# Nanobody substitutions against a TetR family regulator

The target is a TetR family transcriptional regulator C-terminal domain-containing protein from Fructilactobacillus.

Target sequence: MNQTDRRVRKTKQAIHASLEHLLQSTSSLEQISVTQICDQADIGRKTFYSHYADKYALMDDFLTDYLDELRITCTNVTDPHDVAKKTAIWVAFFWEHRRFFRLLFADQGPYQFRQKLFDFTYEQFIEKLELPPSAAVRFICHGIDGLINDLVTSQTEPDQTALVQEITRLLQLNLDSLQS

Starting nanobody, numbered sequentially along the chain: EVQLVESGGGLVQPGGSLRLSCAASGVTSDLYLLGWFRQAPGKGREFVATHLDLSFRDRTNYADSVKGRFTISRDNAGNSVYLQMNSLRAEDTAVYYCLFTGLKPGKPPELYLYWGQGTQVTVSS

Here is the predicted structure of the unmutated complex.
Amino acid sequence: MNQTDRRVRKTKQAIHASLEHLLQSTSSLEQISVTQICDQADIGRKTFYSHYADKYALMDDFLTDYLDELRITCTNVTDPHDVAKKTAIWVAFFWEHRRFFRLLFADQGPYQFRQKLFDFTYEQFIEKLELPPSAAVRFICHGIDGLINDLVTSQTEPDQTALVQEITRLLQLNLDSLQS
Amino acid sequence: EVQLVESGGGLVQPGGSLRLSCAASGVTSDLYLLGWFRQAPGKGREFVATHLDLSFRDRTNYADSVKGRFTISRDNAGNSVYLQMNSLRAEDTAVYYCLFTGLKPGKPPELYLYWGQGTQVTVSS
């Protein structure tokens, strides 16, 4: 990795650490300005704009990297029928990063981020089954996304074991119905 | 094209230590994940440890069965990963595989995986 690549990575790391810090005390994306991000990251606004057009481009990059992390993490689930293991990984992941996802997927969040999550859910749970488009497929994907939204907006930590068991049962029943 | 070469396996007594190495060659893209998986006779491959390199952070993860005993690390040149295995037990006996996982740009991005040929670790008295 050359020196320019290392500088770009270090700058992005500082920007993302700044956003994570601001999310500890801020409940709305509207309350976070590029100036605040830059001040916390100890960088100039020109440097920020060399990487991102605005704070929404930053949030999209952050979302993409989180979904890529989850995608890679789930590659250790080698049995495609082990829905329970994948569900457990998802619940733990979204709960860990709930402050970020709460902002993106709450009712006031940009629709494009909800669409990106829907596309990811379809990729991860449906796409390999090669099922035709249907209301049932949309029901499953919207159901998963709705439960993720409930999880990340919860004021108290849920019983993750119980939640995983409930979601896994519902997924297995619905998927079995579509393949019979 | 991408090739992964594991080394450092062998026979060791319970309580002993081994250090596994994995050298990657032919890598032309950013490296997102380097890690170790293992396969005991008659079982599927099981996750051991990963080092995940993202554009803005990195993360190490360990299977519960190896936490506190195994340590993953990588060199600054970028394409080698190491697994220090301490306090080895009979149940650690397996073929250990190095894994590289990367992403090709796209909508959606495409995962591509390269596996090493494996190195045998045997824990026996």

Every structure and every binding outcome described here is computed; nothing has been measured in a laboratory.

## Asp53 to Trp, Leu54 to Arg, Leu111 to Gln

This design changes two CDR2 residues and one in CDR3, and its predicted affinity is about the same as the starting design's. Asp53 formed a salt bridge with the target's Arg9, and Trp53 finds no lasting partner. Leu54 packed against Glu69 and hydrogen-bonded to Arg9 through its backbone; Arg54 instead forms salt bridges with Asp65 and Asp68. Gln111 trades Leu111's packing on Thr75 for contact with Arg71, including a hydrogen bond to its backbone. Losses and gains plausibly offset each other, though the three effects can't be separated. The starting design remains the baseline.

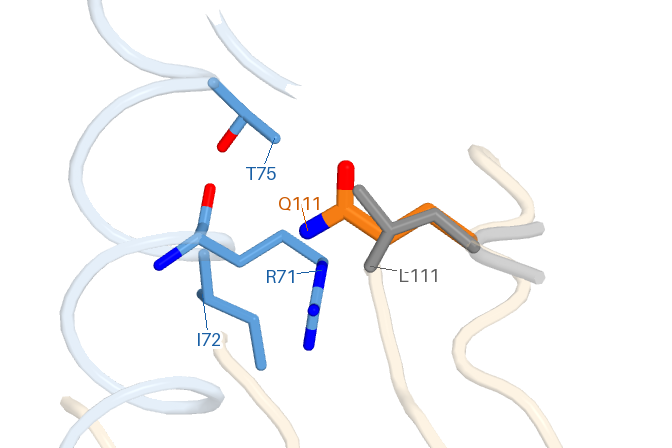
Close-up of Leu111 to Gln, with the old side chain gray, the new one orange, and target residues Arg71, Ile72 and Thr75 blue. Each close-up shows one of several predicted models, with close polar atoms joined by dashes; a bond that most other predictions lack is treated as absent in the text.

## Arg57 to Tyr

With this single CDR2 substitution, the design is predicted to bind worse than the baseline. Arg57 forms a salt bridge with the target's Glu69 and packs against Tyr66. The variant's placement on the target is too uncertain for Tyr57's contacts to be read. A likely reason for the fall is charge: tyrosine can't replace arginine's ion pair with Glu69. Arg57 stays.

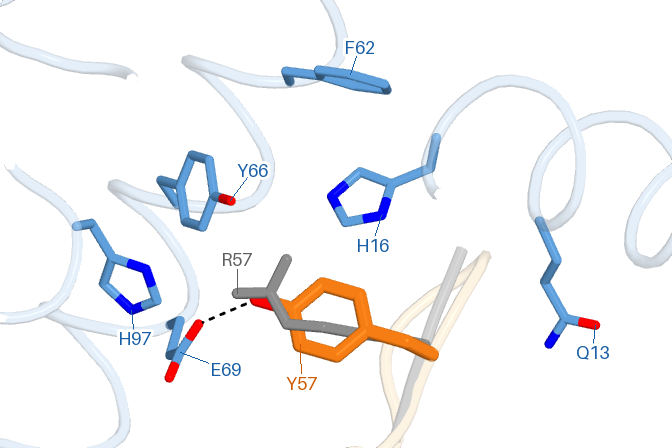
Close-up of Arg57 to Tyr, with target residues Gln13, His16, Phe62, Tyr66, Glu69 and His97.

## Asp30 to Arg

Predicted affinity rises when this CDR1 residue is switched from acid to base. Asp30 had no steady contact with the target, whereas Arg30 forms a salt bridge with Asp65. Nearby, Phe56 now also packs on Tyr66, and the backbone of Arg57 hydrogen-bonds to Arg9, while Phe47 loses its contact with Asn76. The gain probably reflects opposite charges meeting where an acid had faced an acidic neighborhood. Arg30 is carried forward in the new baseline.

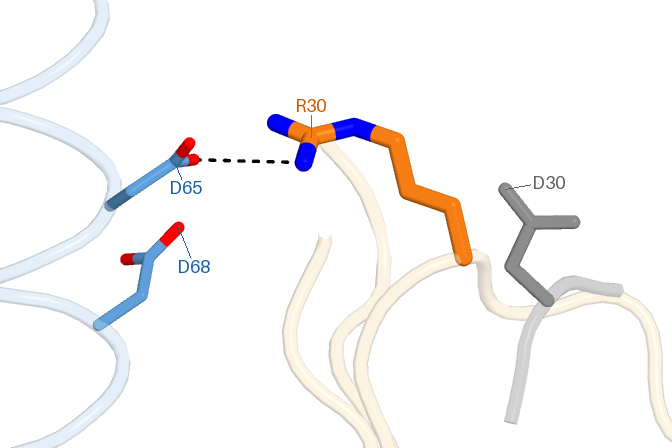
Close-up of Asp30 to Arg, with target residues Asp65 and Asp68.

## Arg30 to Gly, Leu52 to Asn, Leu113 to Ile

Together, these substitutions in CDR1, CDR2 and CDR3 give a design predicted to bind far worse than the baseline. Arg30 had its salt bridge with Asp65, and Leu52 packed on Glu69 and Ile72; Leu113 had no steady target contact. No trustworthy placement emerges for the variant, so its new contacts are unknown. Losing a charge pair and a greasy contact at once could account for the drop, but the design doesn't show which change matters most. The baseline is unchanged.

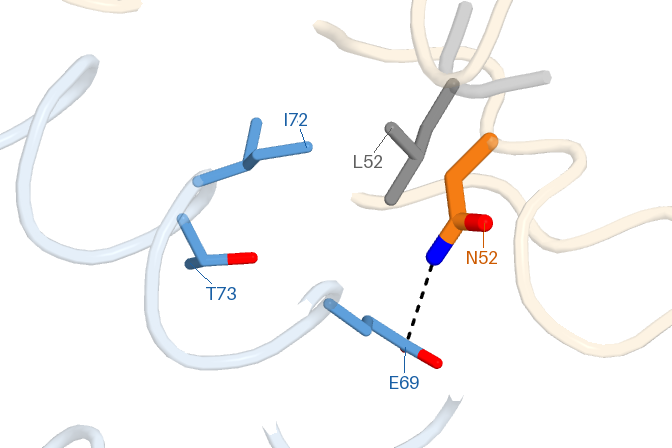
Close-up of Leu52 to Asn, with target residues Glu69, Ile72 and Thr73.

## Leu54 to Arg

Made alone in CDR2, this substitution causes a large fall in predicted affinity. Leu54 packs on the target's Glu69 and hydrogen-bonds to Arg9 through its backbone. How Arg54 would sit can't be read with confidence. The same residue was tolerated earlier alongside Trp53 and Gln111, before Arg30 was present. Perhaps Arg30, already paired with Asp65, leaves less need for a second positive charge here, but the contacts don't settle it. Leu54 is kept.

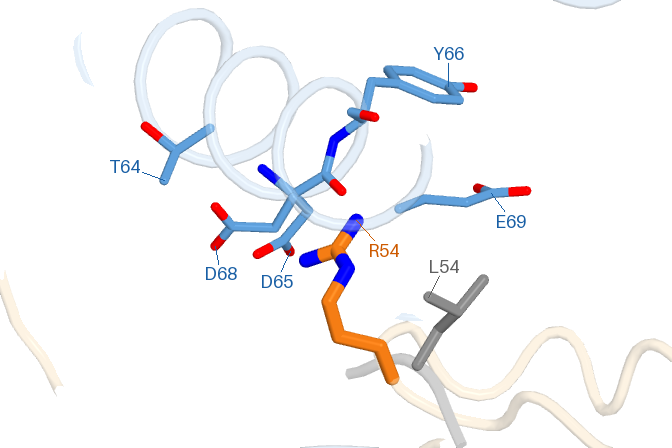
Close-up of Leu54 to Arg, the variant laid onto the earlier design's pose, with target residues Thr64, Asp65, Tyr66, Asp68 and Glu69.

## Leu52 to Ile

This CDR2 design is predicted to bind better than the baseline. Leu52 packed on the target's Glu69 and Ile72; Ile52 keeps Ile72 and exchanges Glu69 for Thr73. In the framework, Phe47 regains Asn76, Phe37 reaches Thr78, and the backbone of Arg45 hydrogen-bonds to Thr78. Since both side chains are hydrophobic and similar in size, the benefit probably comes from shape rather than polarity. Ile52 joins Arg30 in the baseline.

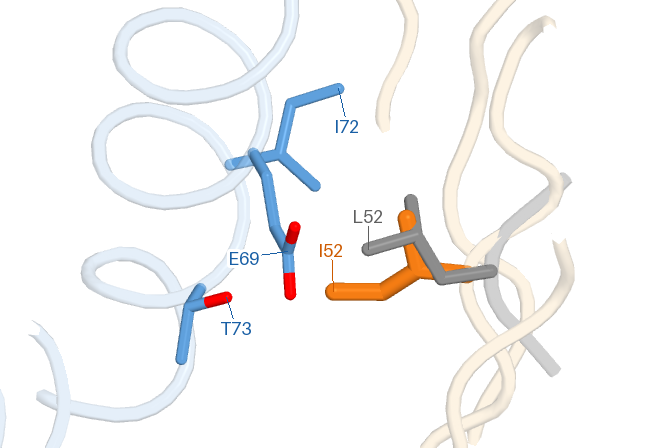
Close-up of Leu52 to Ile, with target residues Glu69, Ile72 and Thr73.

## Arg57 to Tyr, on the Arg30 and Ile52 baseline

Repeated on the newer baseline, this substitution is predicted to bind far worse. Arg57 now does more than in the starting design: beyond its salt bridge with Glu69, it hydrogen-bonds to His97, and its backbone does so to Arg9. The Tyr57 variant again lacks a placement firm enough to interpret. As before, the missing positive charge is the simplest inferred cause. Arg57 remains.

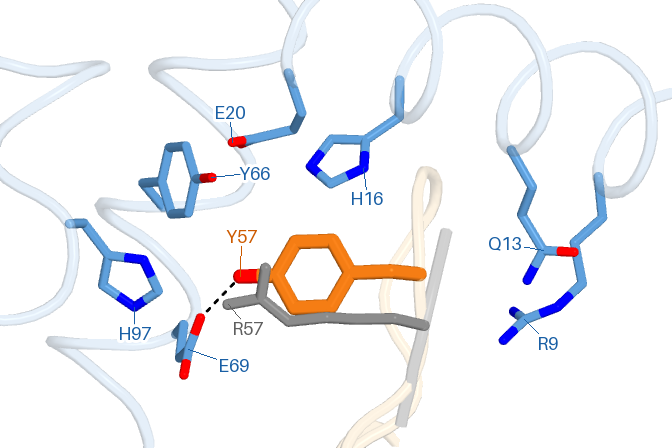
Close-up of Arg57 to Tyr, with target residues Arg9, Gln13, His16, Glu20, Tyr66, Glu69 and His97.

## Ile52 to Lys, Pro108 to Arg, Pro109 to Tyr

Combining one CDR2 change with two in CDR3 makes predicted affinity fall steeply. In the baseline, Ile52 packs on Ile72 and Thr73, Pro108 on Glu123, and Pro109 on Arg71. None of the replacements can be placed reliably. Lys52 puts a charge where a hydrophobic residue met Ile72, which may contribute, but the prolines changed too and the blame can't be divided. The baseline carries on unaltered.

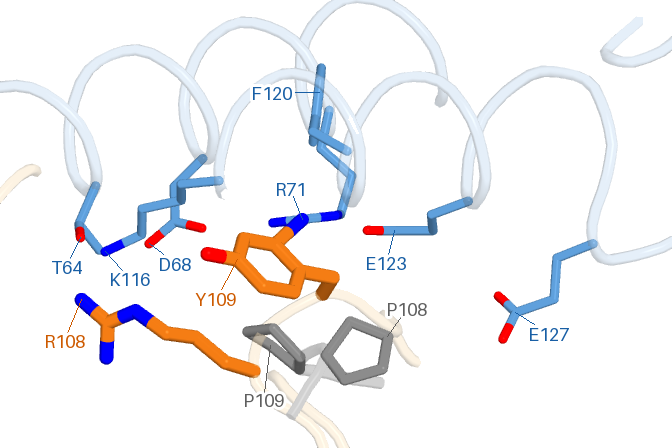
Close-up of Pro108 to Arg and Pro109 to Tyr, with target residues Thr64, Asp68, Arg71, Lys116, Phe120, Glu123 and Glu127.

## Phe56 to Leu

This CDR2 design is predicted to bind far worse than the baseline. Phe56 packs on Lys12, Gln13, His16, Asp65 and Tyr66, and its backbone hydrogen-bonds to Gln13. Leu56 keeps most of that packing but loses Tyr66 and the hydrogen bond. Ser55 and Arg57 also lose hydrogen bonds, and Arg30 comes close to the like-charged Arg9. Leucine is hydrophobic but has no aromatic ring, so the ring itself seems to matter. Phe56 stays.

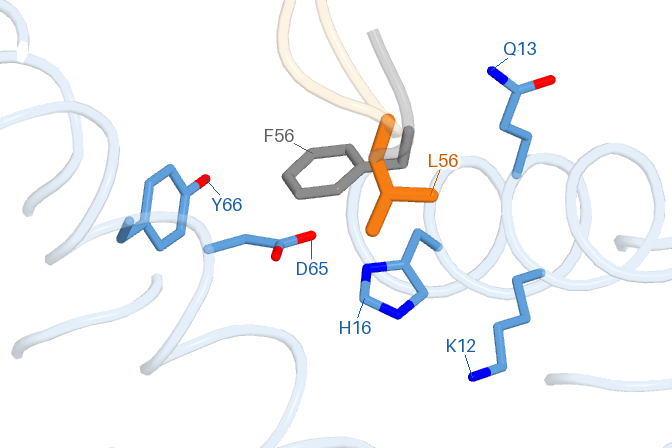
Close-up of Phe56 to Leu, with target residues Lys12, Gln13, His16, Asp65 and Tyr66.

## Thr50 to Val, Ser55 to Thr, Pro108 to Arg

Two CDR2 changes and one in CDR3 produce a design with far lower predicted affinity. Thr50 only grazed Asn76, and Val50 touches nothing steadily. Ser55 hydrogen-bonded to Asp65; Thr55 does so through its backbone and packs on Lys12. Arg108 replaces packing on Glu123 with a salt bridge to Glu127. Meanwhile Phe37 loses Asn76 and Thr78, and Leu31 loses Asp68. The new ion pair evidently doesn't offset the rest, though no single change can be blamed. All three are dropped.

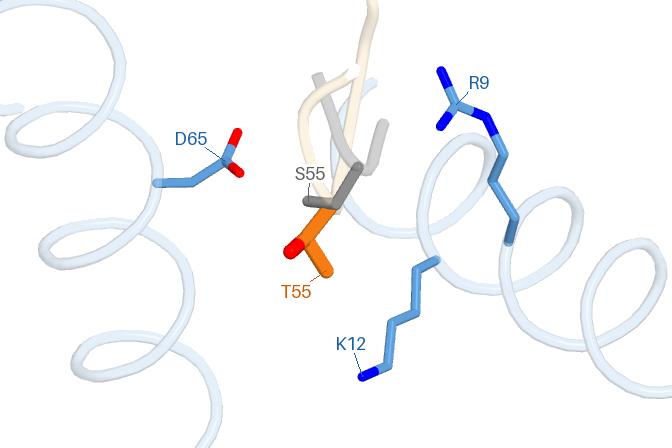
Close-up of Ser55 to Thr, with target residues Arg9, Lys12 and Asp65.

## Phe56 to Thr

Predicted affinity falls with this substitution too, plainly rather than drastically. Thr56 still packs on Lys12, His16 and Asp65 and adds hydrogen bonds to His16 and Asp65, but contact with Gln13 and Tyr66 disappears. Leu31, Phe37 and Arg45 each lose a contact elsewhere. The added polar bonds probably can't make up for the missing aromatic ring. The baseline keeps Phe56.

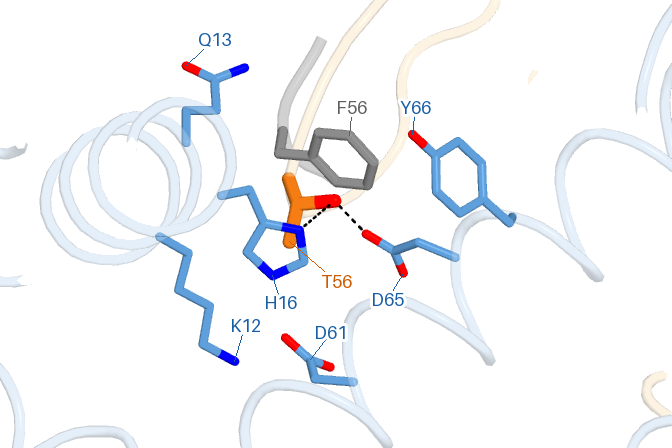
Close-up of Phe56 to Thr, with target residues Lys12, Gln13, His16, Asp61, Asp65 and Tyr66.

## Leu31 to Thr, Ser55 to Asp, Phe56 to Tyr

One CDR1 and two CDR2 substitutions together yield a design predicted to bind better than the baseline. Leu31 packed on Asp68, while Thr31 just brushes Ile72. Asp55 gives up Ser55's hydrogen bond to Asp65 for a salt bridge with Lys12. Tyr56 packs on fewer residues than Phe56 but hydrogen-bonds to Glu69 and to the backbone of Asp65. An acid facing Lys12 and a retained aromatic ring both make chemical sense, yet the gain belongs to the set. All three enter the baseline.

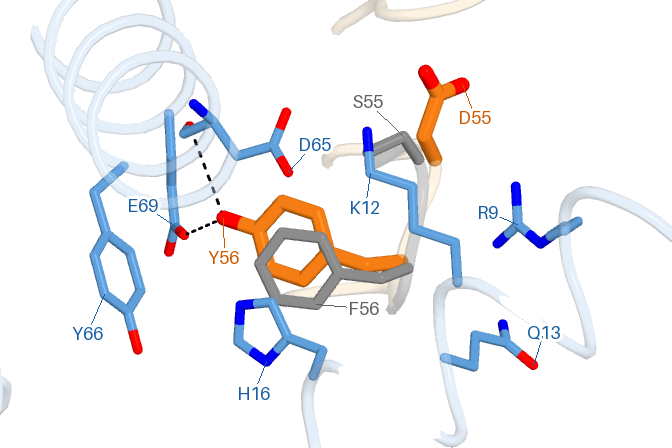
Close-up of Phe56 to Tyr and Ser55 to Asp, with target residues Arg9, Lys12, Gln13, His16, Asp65, Tyr66 and Glu69.

## Pro109 to Arg

Alone in CDR3, this change is predicted to weaken binding greatly. Pro109 packs on the target's Arg71; Arg109 turns to Glu123 and forms a salt bridge with Glu127. Hydrogen bonds made by Thr50, Tyr56 and Arg57 vanish at the same time. The inference is that one new charge pair doesn't repay those losses. Pro109 is retained.

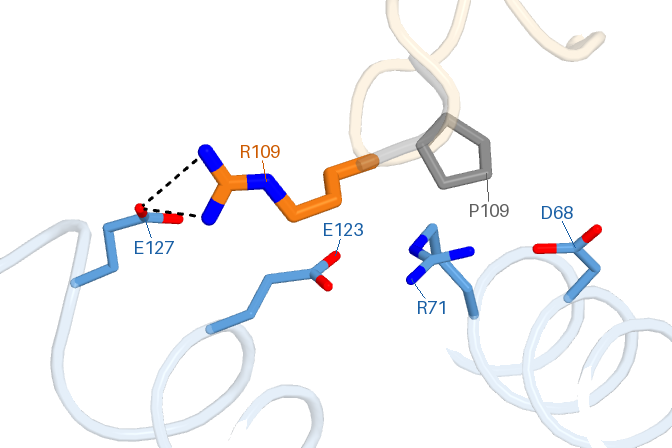
Close-up of Pro109 to Arg, with target residues Asp68, Arg71, Glu123 and Glu127.

## Ile52 to Ser

The design with this CDR2 substitution is predicted to bind far worse than the baseline. Ile52 packs on Ile72 and Thr73, and the variant has no dependable placement from which to read Ser52's contacts. Serine is small and polar, so it probably can't supply the hydrophobic contact that Ile72 favors. Ile52 stays.

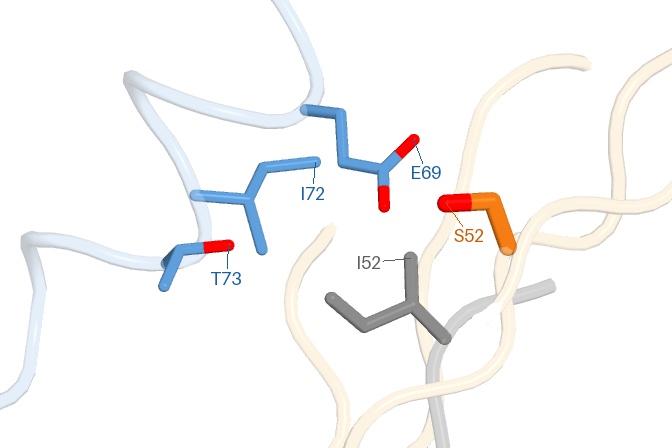
Close-up of Ile52 to Ser, with target residues Glu69, Ile72 and Thr73.

## Leu33 to Gly

Predicted affinity rises with this CDR1 substitution. Leu33 packed on Ile72, which Gly33 scarcely meets. Leu54 gains Asp68, Tyr56 gains Lys12, and the backbone of Asp55 hydrogen-bonds to Asp65, but Thr50 and Tyr56 lose hydrogen bonds. This mixed ledger doesn't fully explain the result; perhaps removing bulk lets neighboring residues settle better. Gly33 is carried forward.

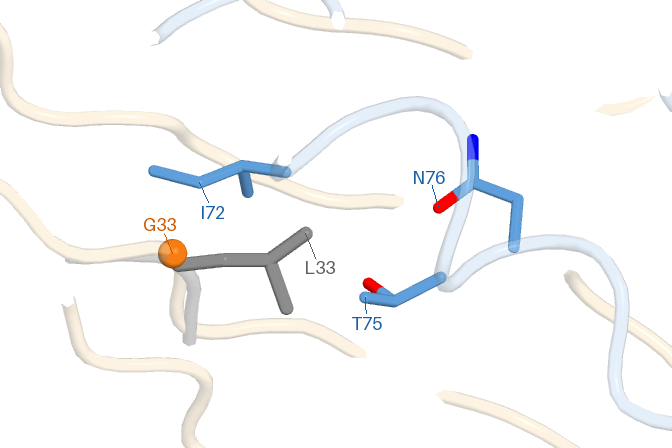
Close-up of Leu33 to Gly, with target residues Ile72, Thr75 and Asn76.

## Gly33 to Ala

Adding back a single methyl group leaves predicted affinity about the same. Ala33 touches Ile72 as lightly as Gly33 does, which suggests that this position tolerates a very small side chain. The baseline keeps Gly33.

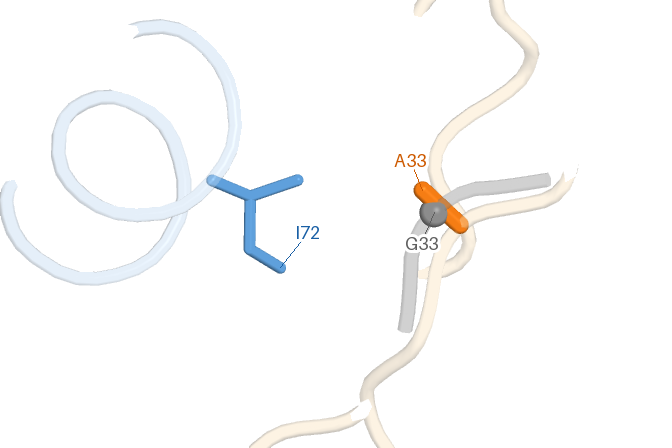
Close-up of Gly33 to Ala, with target residue Ile72.

## The final design

The best design carries Arg30, Thr31, Gly33, Ile52, Asp55 and Tyr56, and is predicted to bind far better than the starting one.

Final nanobody sequence: EVQLVESGGGLVQPGGSLRLSCAASGVTSRTYGLGWFRQAPGKGREFVATHIDLDYRDRTNYADSVKGRFTISRDNAGNSVYLQMNSLRAEDTAVYYCLFTGLKPGKPPELYLYWGQGTQVTVSS

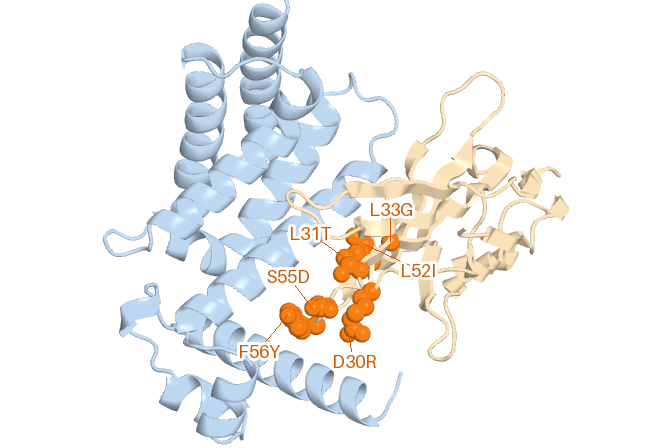
The whole final complex, with the target pale blue, the nanobody pale orange, and side chains that differ from the start shown as orange spheres.

## What this target wants from a binder

The predictions favor a CDR2-centered interface. Position 52 wants a hydrophobic side chain against Ile72, with isoleucine preferred to leucine. Serine alone fares far worse, as do the sets containing asparagine or lysine. Position 56 wants an aromatic ring among Lys12, Gln13, His16 and Asp65: leucine and threonine both fall short, while tyrosine succeeds in company with other changes.

Charge should match the target's surface. Arg57 pairs with Glu69, and replacing it with tyrosine fails twice. Arg30 helps when introduced, although in the final model it lies near the like-charged Arg9 and its salt bridge with Asp65 is no longer seen. Asp55 beside Lys12 is promising but untested alone. Extra arginines aren't automatically useful: Arg54 is neutral in one set and far worse alone on a later baseline.

At position 33, small residues are favored over leucine. In CDR3, Pro109 against Arg71 is best left alone, since arginine there is strongly disfavored; Pro108 was changed only within losing sets, so its own importance remains uncertain.